# Side-chain edits in a minibinder against an Ideonella RNA 2',3'-cyclic phosphodiesterase

A site that mixes arginines, acidic groups and aromatic rings poses a chemical problem: a binder must cover the nonpolar surfaces without leaving nearby charges stripped of water and unpaired. The RNA 2',3'-cyclic phosphodiesterase from Ideonella presented such a site to a helical minibinder of 64 residues. Nothing was measured experimentally; all structures and effects on binding were computational predictions.

Target sequence: MPDARLFLALVPDEDTTRAIVAWQRRCTWPEDARIYRRDDLHITLLFLGAVPRATVGDLVPQLNVPAPRLQLELSLTHVETWPRAGVAVLAPTSIPEELQVLHAALATAATQAGFALEPRTYQPHVTVARTRMAAPGAQVDGPLTWRSEGYVLMESNQGYRVIHRYG

Starting binder sequence: LEEFLRRYRDNPALVDLLREIYRAFRREGEAAIRRYLQSPDVHAPPEIFFAFQDHAVYLRRERQ

Here is the predicted structure of the unmutated complex.
Amino acid sequence: MPDARLFLALVPDEDTTRAIVAWQRRCTWPEDARIYRRDDLHITLLFLGAVPRATVGDLVPQLNVPAPRLQLELSLTHVETWPRAGVAVLAPTSIPEELQVLHAALATAATQAGFALEPRTYQPHVTVARTRMAAPGAQVDGPLTWRSEGYVLMESNQGYRVIHRYG
Amino acid sequence: LEEFLRRYRDNPALVDLLREIYRAFRREGEAAIRRYLQSPDVHAPPEIFFAFQDHAVYLRRERQ
């Protein structure tokens, strides 16, 4: 069986989803842009990598960390285009302490579970489109509030699928 | 290289990035892989991250 390609993520609540989709529709995208679907919107917390599928069941409880609260809020304040990645993202100006604590706790739990994590600065973002060009006229008029409950273990396999929900 | 990249032909930005990493790896070896891991380009979205990981395995095999 092929390995599971796993990561931990926040998925948006329904109000957040509607707000992002409405924002995506207000943007003028280049003709070759691929707009991310509502079901693909997420904020990555931590990449885990490829794991044998037989071990996923044992991994699930090892990644259960205390969250400061069930609902996390984040203010998405601007769009960035990352031309080398070929994406446009919604990004915050500042990272809430609750998100920093959650990310650090998950990194610790993943290390204890045997993952070799690469040190890097955590840059939370929401990928909203595949495009190599700036999204002309795409602005965030006032902050777009992200709300999510708990976090999830996701698999990347020709799309994204939730394996387990925490909290 | 071109055979490996063919799997990503629907994402030209990713193909260009992987070619860039290939050239850097030929000059710098493993230091290139570590440097690109610090870049946000390989951490958004998940499919780019996993393509980068597959590429690193490919590069290491080609060197041996």

Each mutant was made from, and compared with, the best design so far, called the incumbent. All edits were in the binder.

## 1. Phe49Val

Binder Phe49, in helix 5, lay against target Phe47 and was changed to valine. The predicted effect was negative, and the starting design remained the incumbent.

Val49 still touched Phe47, but binder Pro46 lost contact with that ring, and binder Glu20 lost its salt bridge to target Arg84. A short, branched side chain probably covered the aromatic surface less well.

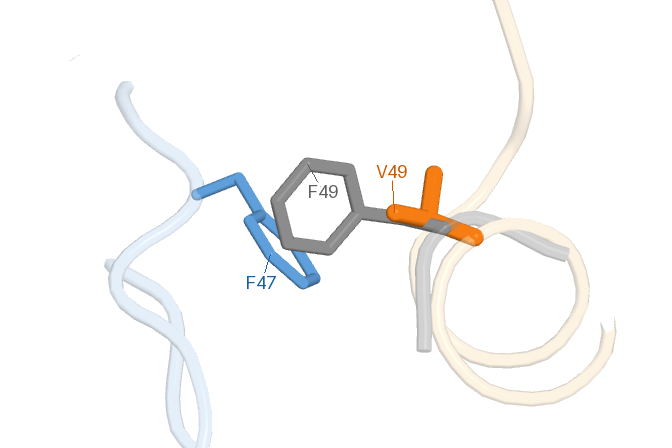
Phe49Val beside target Phe47, with the old side chain in gray, the new one in orange and target residues in blue. In every panel, a dashed line is a polar contact in that particular model; the discussion ignores those that don't recur across predictions.

## 2. Asp10Glu and Glu20Gln

Binder Asp10, in a loop, grazed target Arg34, while Glu20 in helix 2 formed a salt bridge with target Arg84. Lengthening the first and neutralizing the second had a strongly negative predicted effect, and neither edit was kept.

The mutant could not be placed on the target with confidence. Removing the charge opposite Arg84 was a plausible cause, but the edits were not tested separately.

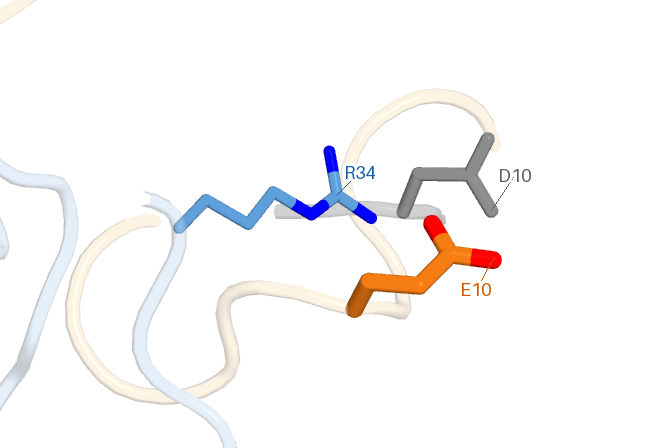
Asp10Glu near target Arg34, with the mutant superimposed on the earlier design's pose.

## 3. Leu37Gly

Glycine replaced binder Leu37, a helix 3 residue resting against target Glu118. The predicted effect was positive, and this mutant became the incumbent.

Gly37 scarcely reached Glu118. The backbone of binder Ala44 gained a hydrogen bond to target His125, although binder Glu47 lost its salt bridge to target Arg130. Removing a greasy group from beside a carboxylate may have helped, but the contacts offered no clear explanation.

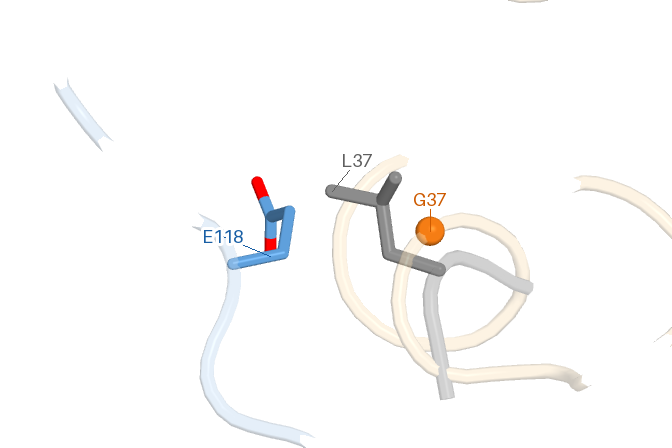
Leu37Gly next to target Glu118.

## 4. Pro40Arg and His55Phe

In the incumbent, Pro40 of helix 4 touched target Gln123, and His55 of helix 5 had no stable contact with the target. With arginine and phenylalanine in their places, the predicted effect was positive. Both edits were carried forward.

Arg40 formed a salt bridge with target Glu80 and lay against target Trp82, while binder Asp41 regained a hydrogen bond to the backbone of target Ala85. Arginine suits an acid beside an aromatic ring, offering both charge and a flat packing surface. It was the likelier contributor, since Phe55 also lacked stable contact, though neither edit was isolated.

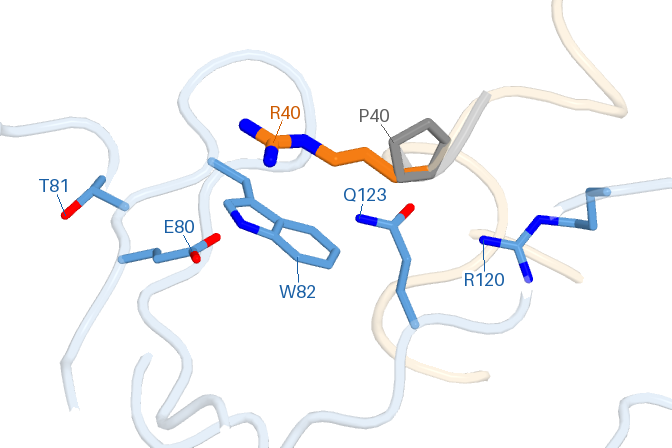
Pro40Arg among target Glu80, Trp82, Arg120 and Gln123.

## 5. Gln38Leu and Asp41Leu

Binder Gln38, in helix 3, brushed target Glu118, Pro119 and Arg120. Binder Asp41, in helix 4, paired with target Arg84 and hydrogen-bonded to the backbone of target Ala85. Changing both to leucine gave a negative predicted effect, so the incumbent stood.

Leu38 settled against Glu118 and Pro119, while Leu41 kept only packing against Arg84. The added nonpolar contact apparently did not repay the lost polar bonds.

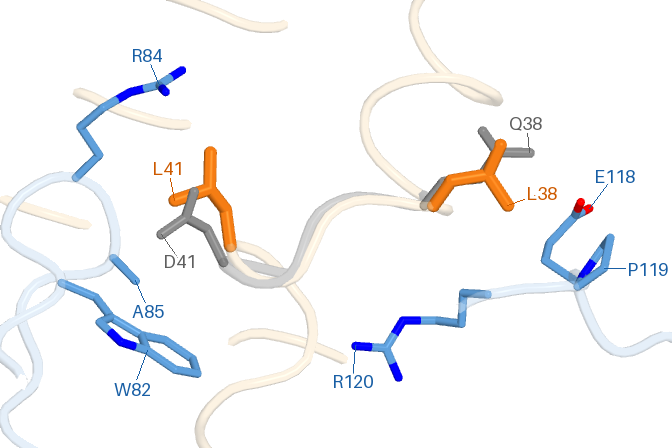
Asp41Leu and Gln38Leu with target Arg84, Ala85, Glu118, Pro119 and Arg120.

## 6. Asp41Pro

Binder Asp41, the partner of target Arg84 and Ala85, was next changed on its own, to proline. The predicted effect was negative, and aspartate was retained.

Pro41 touched both residues but formed neither polar bond, and binder Arg40 lost its salt bridge to target Glu80. Besides removing the carboxylate, proline may have constrained helix 4 in a way that displaced its neighbor.

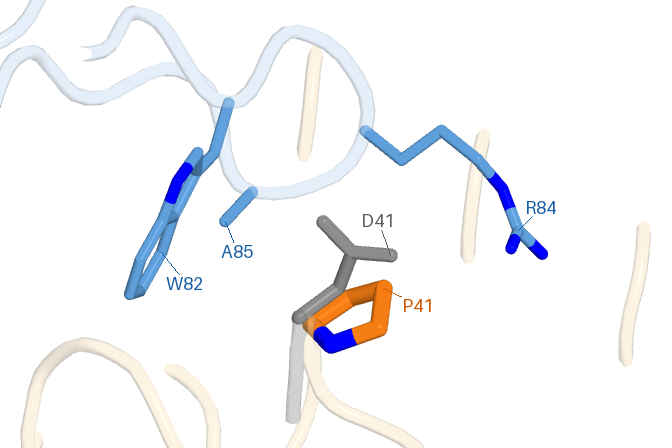
Asp41Pro near target Trp82, Arg84 and Ala85.

## 7. Ala44Phe and Phe49His

This mutant enlarged binder Ala44, which sat in helix 4 against target Trp82, and put histidine in place of Phe49, which faced target Phe47. The predicted effect was strongly negative, and both edits were discarded.

Phe44 touched Trp82 and target His125, and His49 stayed on Phe47, but binder Pro46 lost contact with target His42. Crowding at position 44 or poorer nonpolar packing at 49 could have been responsible.

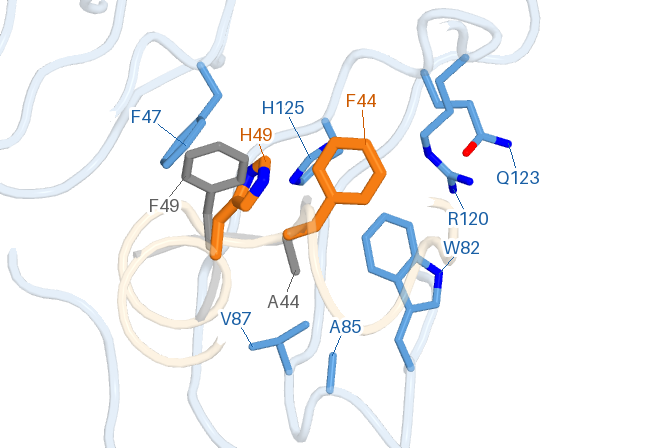
Ala44Phe and Phe49His with target Phe47, Trp82 and His125.

## 8. Asp16Glu and Arg40Trp

Both edited residues formed salt bridges: binder Asp16, in helix 2, with target Arg132, and binder Arg40 with target Glu80. Glutamate and tryptophan in these positions produced a large negative predicted effect, leaving the incumbent in place.

Glu16 had no lasting target contact despite keeping its charge. Trp40 lay against target Trp82 and Gln123 but could not pair with Glu80, and binder Asp41 lost its hold on target Ala85. Aromatic packing seemed a poor exchange for the lost charge pairs.

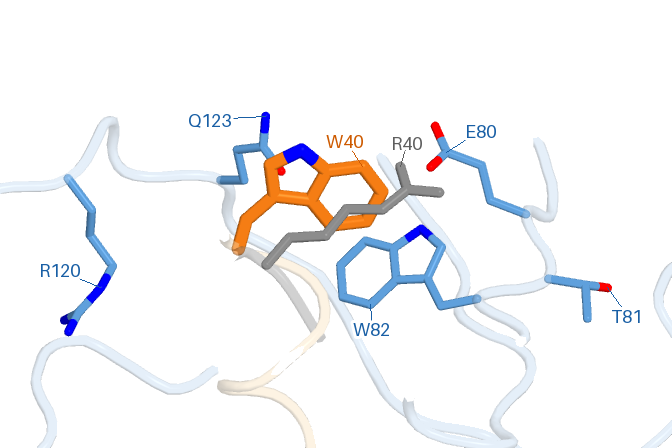
Arg40Trp among target Glu80, Trp82, Arg120 and Gln123.

## 9. Ala44Trp and Pro46Ile

Binder Ala44, against target Trp82, became tryptophan. Binder Pro46, nestled in helix 5 among target Phe7, His42, Phe47 and Tyr160, became isoleucine. The predicted effect was markedly negative, and neither edit survived.

Trp44 met target Arg120 instead of Trp82, Ile46 lost His42, and binder Arg40 parted from target Glu80 and Trp82. As in mutant 7, a large ring at 44 may have lacked room, although each time a second edit was present.

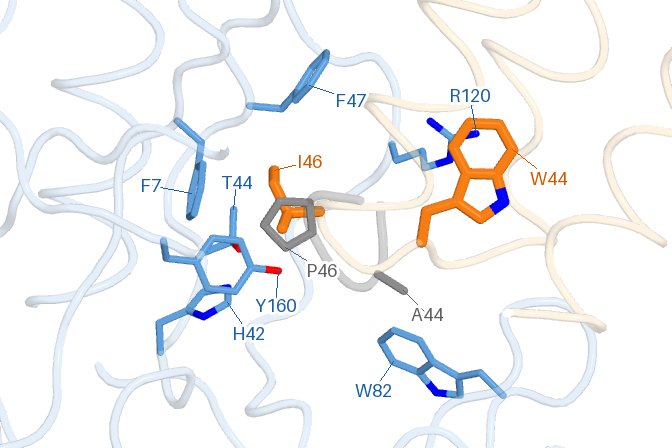
Pro46Ile and Ala44Trp with target Phe7, His42, Phe47, Trp82, Arg120 and Tyr160.

## 10. Leu17His and Phe49Leu

Histidine replaced binder Leu17, which skimmed target Arg84 from helix 2, and leucine replaced Phe49 opposite target Phe47. Together they had a strongly negative predicted effect and were dropped.

His17 pressed against Arg84 and Leu49 still reached Phe47, but binder Arg40 lost target Glu80 and Trp82, and binder Asp41 lost its hydrogen bond to target Ala85. New contacts elsewhere suggested a shifted pose, which could not be assigned to either edit.

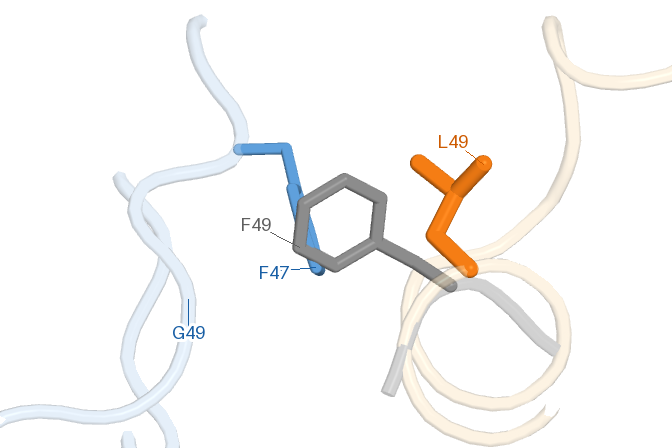
Phe49Leu beside target Phe47 and Gly49.

## 11. His43Gln and Glu47Ile

Binder His43, in helix 4, touched target Phe47 and Arg120, while binder Glu47, in helix 5, hydrogen-bonded to target Tyr160. For the change to glutamine and isoleucine, the predicted effect was negative. The incumbent was kept.

Gln43 preserved the packing and hydrogen-bonded to Arg120, whereas Ile47 made only glancing contact with Tyr160. Loss of an acceptor for the tyrosine hydroxyl was the more apparent cost.

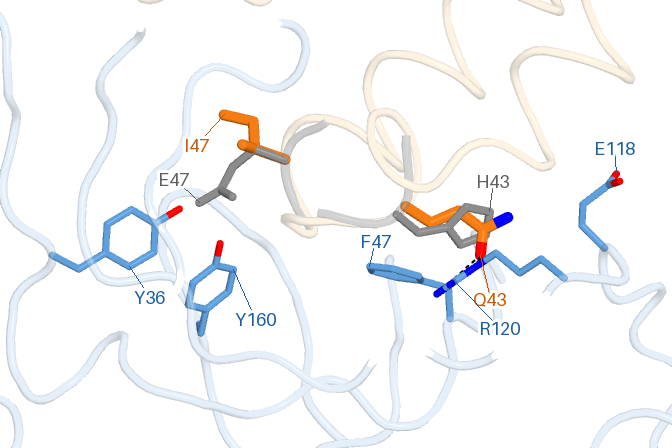
His43Gln and Glu47Ile with target Tyr36, Phe47, Arg120 and Tyr160.

## 12. Arg40Glu and Asp41Leu

Binder Arg40 and Asp41 paired with target Glu80 and Arg84, respectively. Reversing the first charge and removing the second gave a negative predicted effect, and the edits were set aside.

Glu40 left Glu80 and Trp82 for a salt bridge with target Arg120, while Leu41 merely rested on target Arg84 and Ala85. The new pairing apparently could not replace the original polar network.

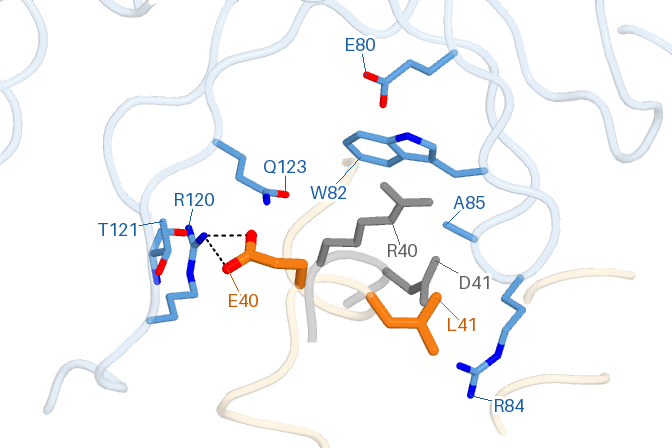
Arg40Glu and Asp41Leu with target Glu80, Trp82, Arg84, Ala85 and Arg120.

## 13. Pro45Ala and Phe49Tyr

Binder Pro45, in the loop between helices 4 and 5, touched target Val87 and was changed to alanine. Binder Phe49, against target Phe47, became tyrosine. The predicted effect was positive, and the mutant took over as incumbent with both edits.

Tyr49 kept the aromatic contact and added a hydrogen bond to target Glu118. Ala45 touched the target only lightly, but the backbone of binder Ala44 gained hydrogen bonds to target His125 and Thr127. The added hydroxyl and a less constrained loop could each have contributed.

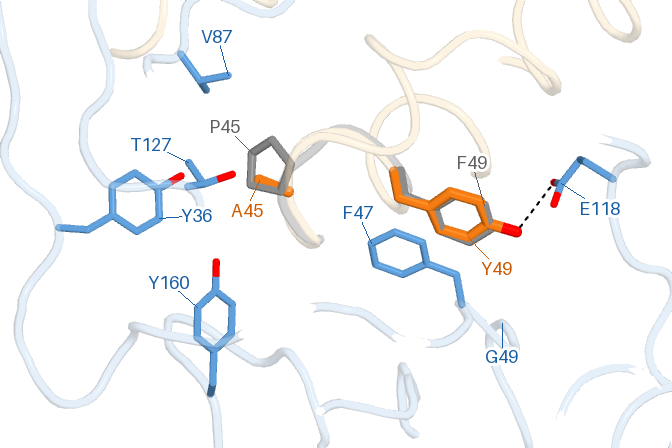
Pro45Ala and Phe49Tyr with target Tyr36, Phe47, Val87, Glu118 and Thr127.

## 14. Asp41Glu and Phe50Val

Binder Asp41, bonded to target Arg84 and Ala85, was lengthened to glutamate. Binder Phe50, lying in helix 5 across target Arg5, Leu6, Phe47, Gly49 and Ser156, was shortened to valine. The predicted effect was negative, so neither edit was adopted.

Glu41 kept the salt bridge but not the backbone hydrogen bond, and Val50 reached only Arg5. Uncovering so much strand surface probably mattered.

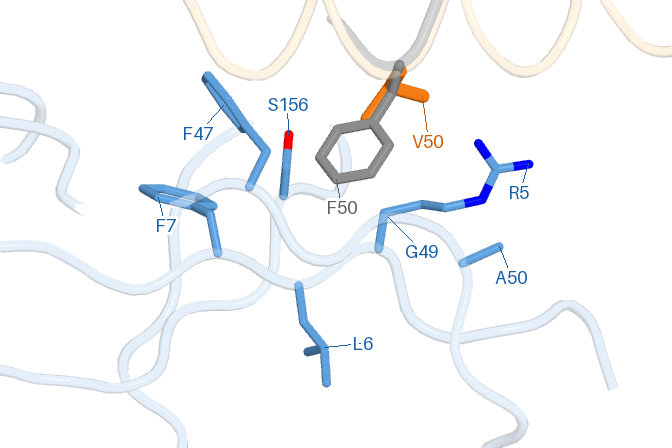
Phe50Val with target Arg5, Leu6, Phe47, Gly49 and Ser156.

## 15. Asp10Tyr and Asp41Ala

Tyrosine replaced binder Asp10, now in marginal contact with target Arg130, and alanine replaced Asp41 opposite target Arg84 and Ala85. The predicted effect was roughly neutral, and the incumbent was retained.

Tyr10 lay against Arg130, while Ala41 kept its packing without the polar bonds. Either tyrosine offset that loss, or a small side chain at 41 was tolerated better than leucine or proline.

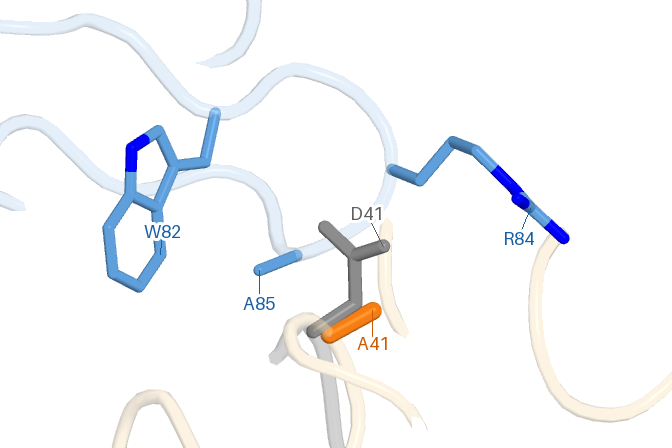
Asp41Ala near target Trp82, Arg84 and Ala85.

## 16. Ala13Ile and Pro46Phe

Binder Ala13, in helix 2 against target Arg132, became isoleucine, and Pro46, among target Phe7, His42, Phe47 and Tyr160, became phenylalanine. The predicted effect was strongly negative, and both edits were rejected.

Ile13 additionally touched target Gly86. Phe46 reached target Arg5 and Ser156 but lost His42, and binder Glu47 lost its hydrogen bond to Tyr160. The larger side chains may have pushed established contacts apart.

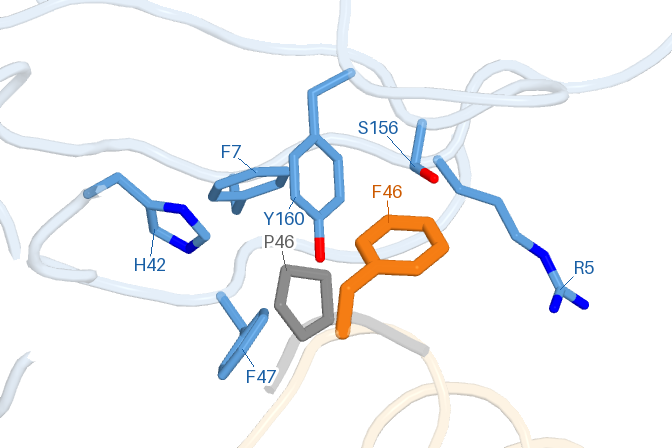
Pro46Phe with target Arg5, Phe7, His42, Phe47, Ser156 and Tyr160.

## The resulting design and what the target favored

Mutant 13 was the best design overall, carrying Leu37Gly, Pro40Arg, Pro45Ala, Phe49Tyr and His55Phe. Its interface was modelled with confidence, and the predicted effect relative to the start was strongly positive.

Final binder sequence: LEEFLRRYRDNPALVDLLREIYRAFRREGEAAIRRYGQSRDVHAAPEIYFAFQDFAVYLRRERQ

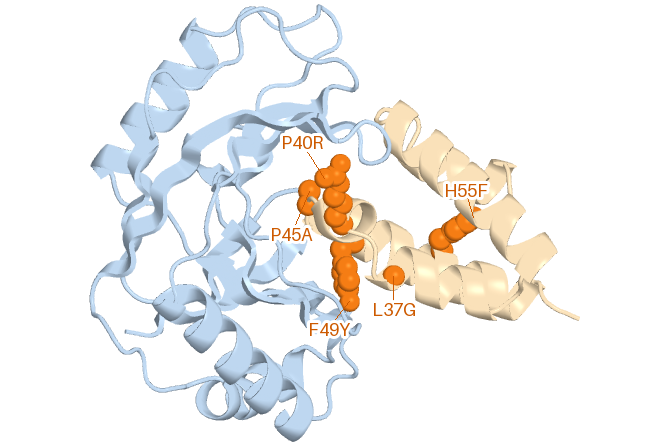
The final complex, with the target in pale blue, the binder in pale orange and side chains that differ from the start as orange spheres.

The predictions favored a core of compact and aromatic binder residues: Ala44 against target Trp82, Pro46 in the aromatic pocket, Tyr49 spanning target Phe47 and Glu118, and Phe50 across the strands near target Arg5. Around it they favored matched polar groups: binder Arg40 for target Glu80, binder Glu47 for target Tyr36 and Tyr160, and acids at binder positions 16 for target Arg132 and 20 and 41 for target Arg84. Aspartate at 41 was not indispensable, since alanine was tolerated alongside Tyr10.

The predictions argued against bulk at binder positions 44 and 46, smaller side chains at 49 and 50, leucine or proline at 41, and trading polar partners for nonpolar contact. Most of these preferences came from paired edits and were less certain than those tested singly.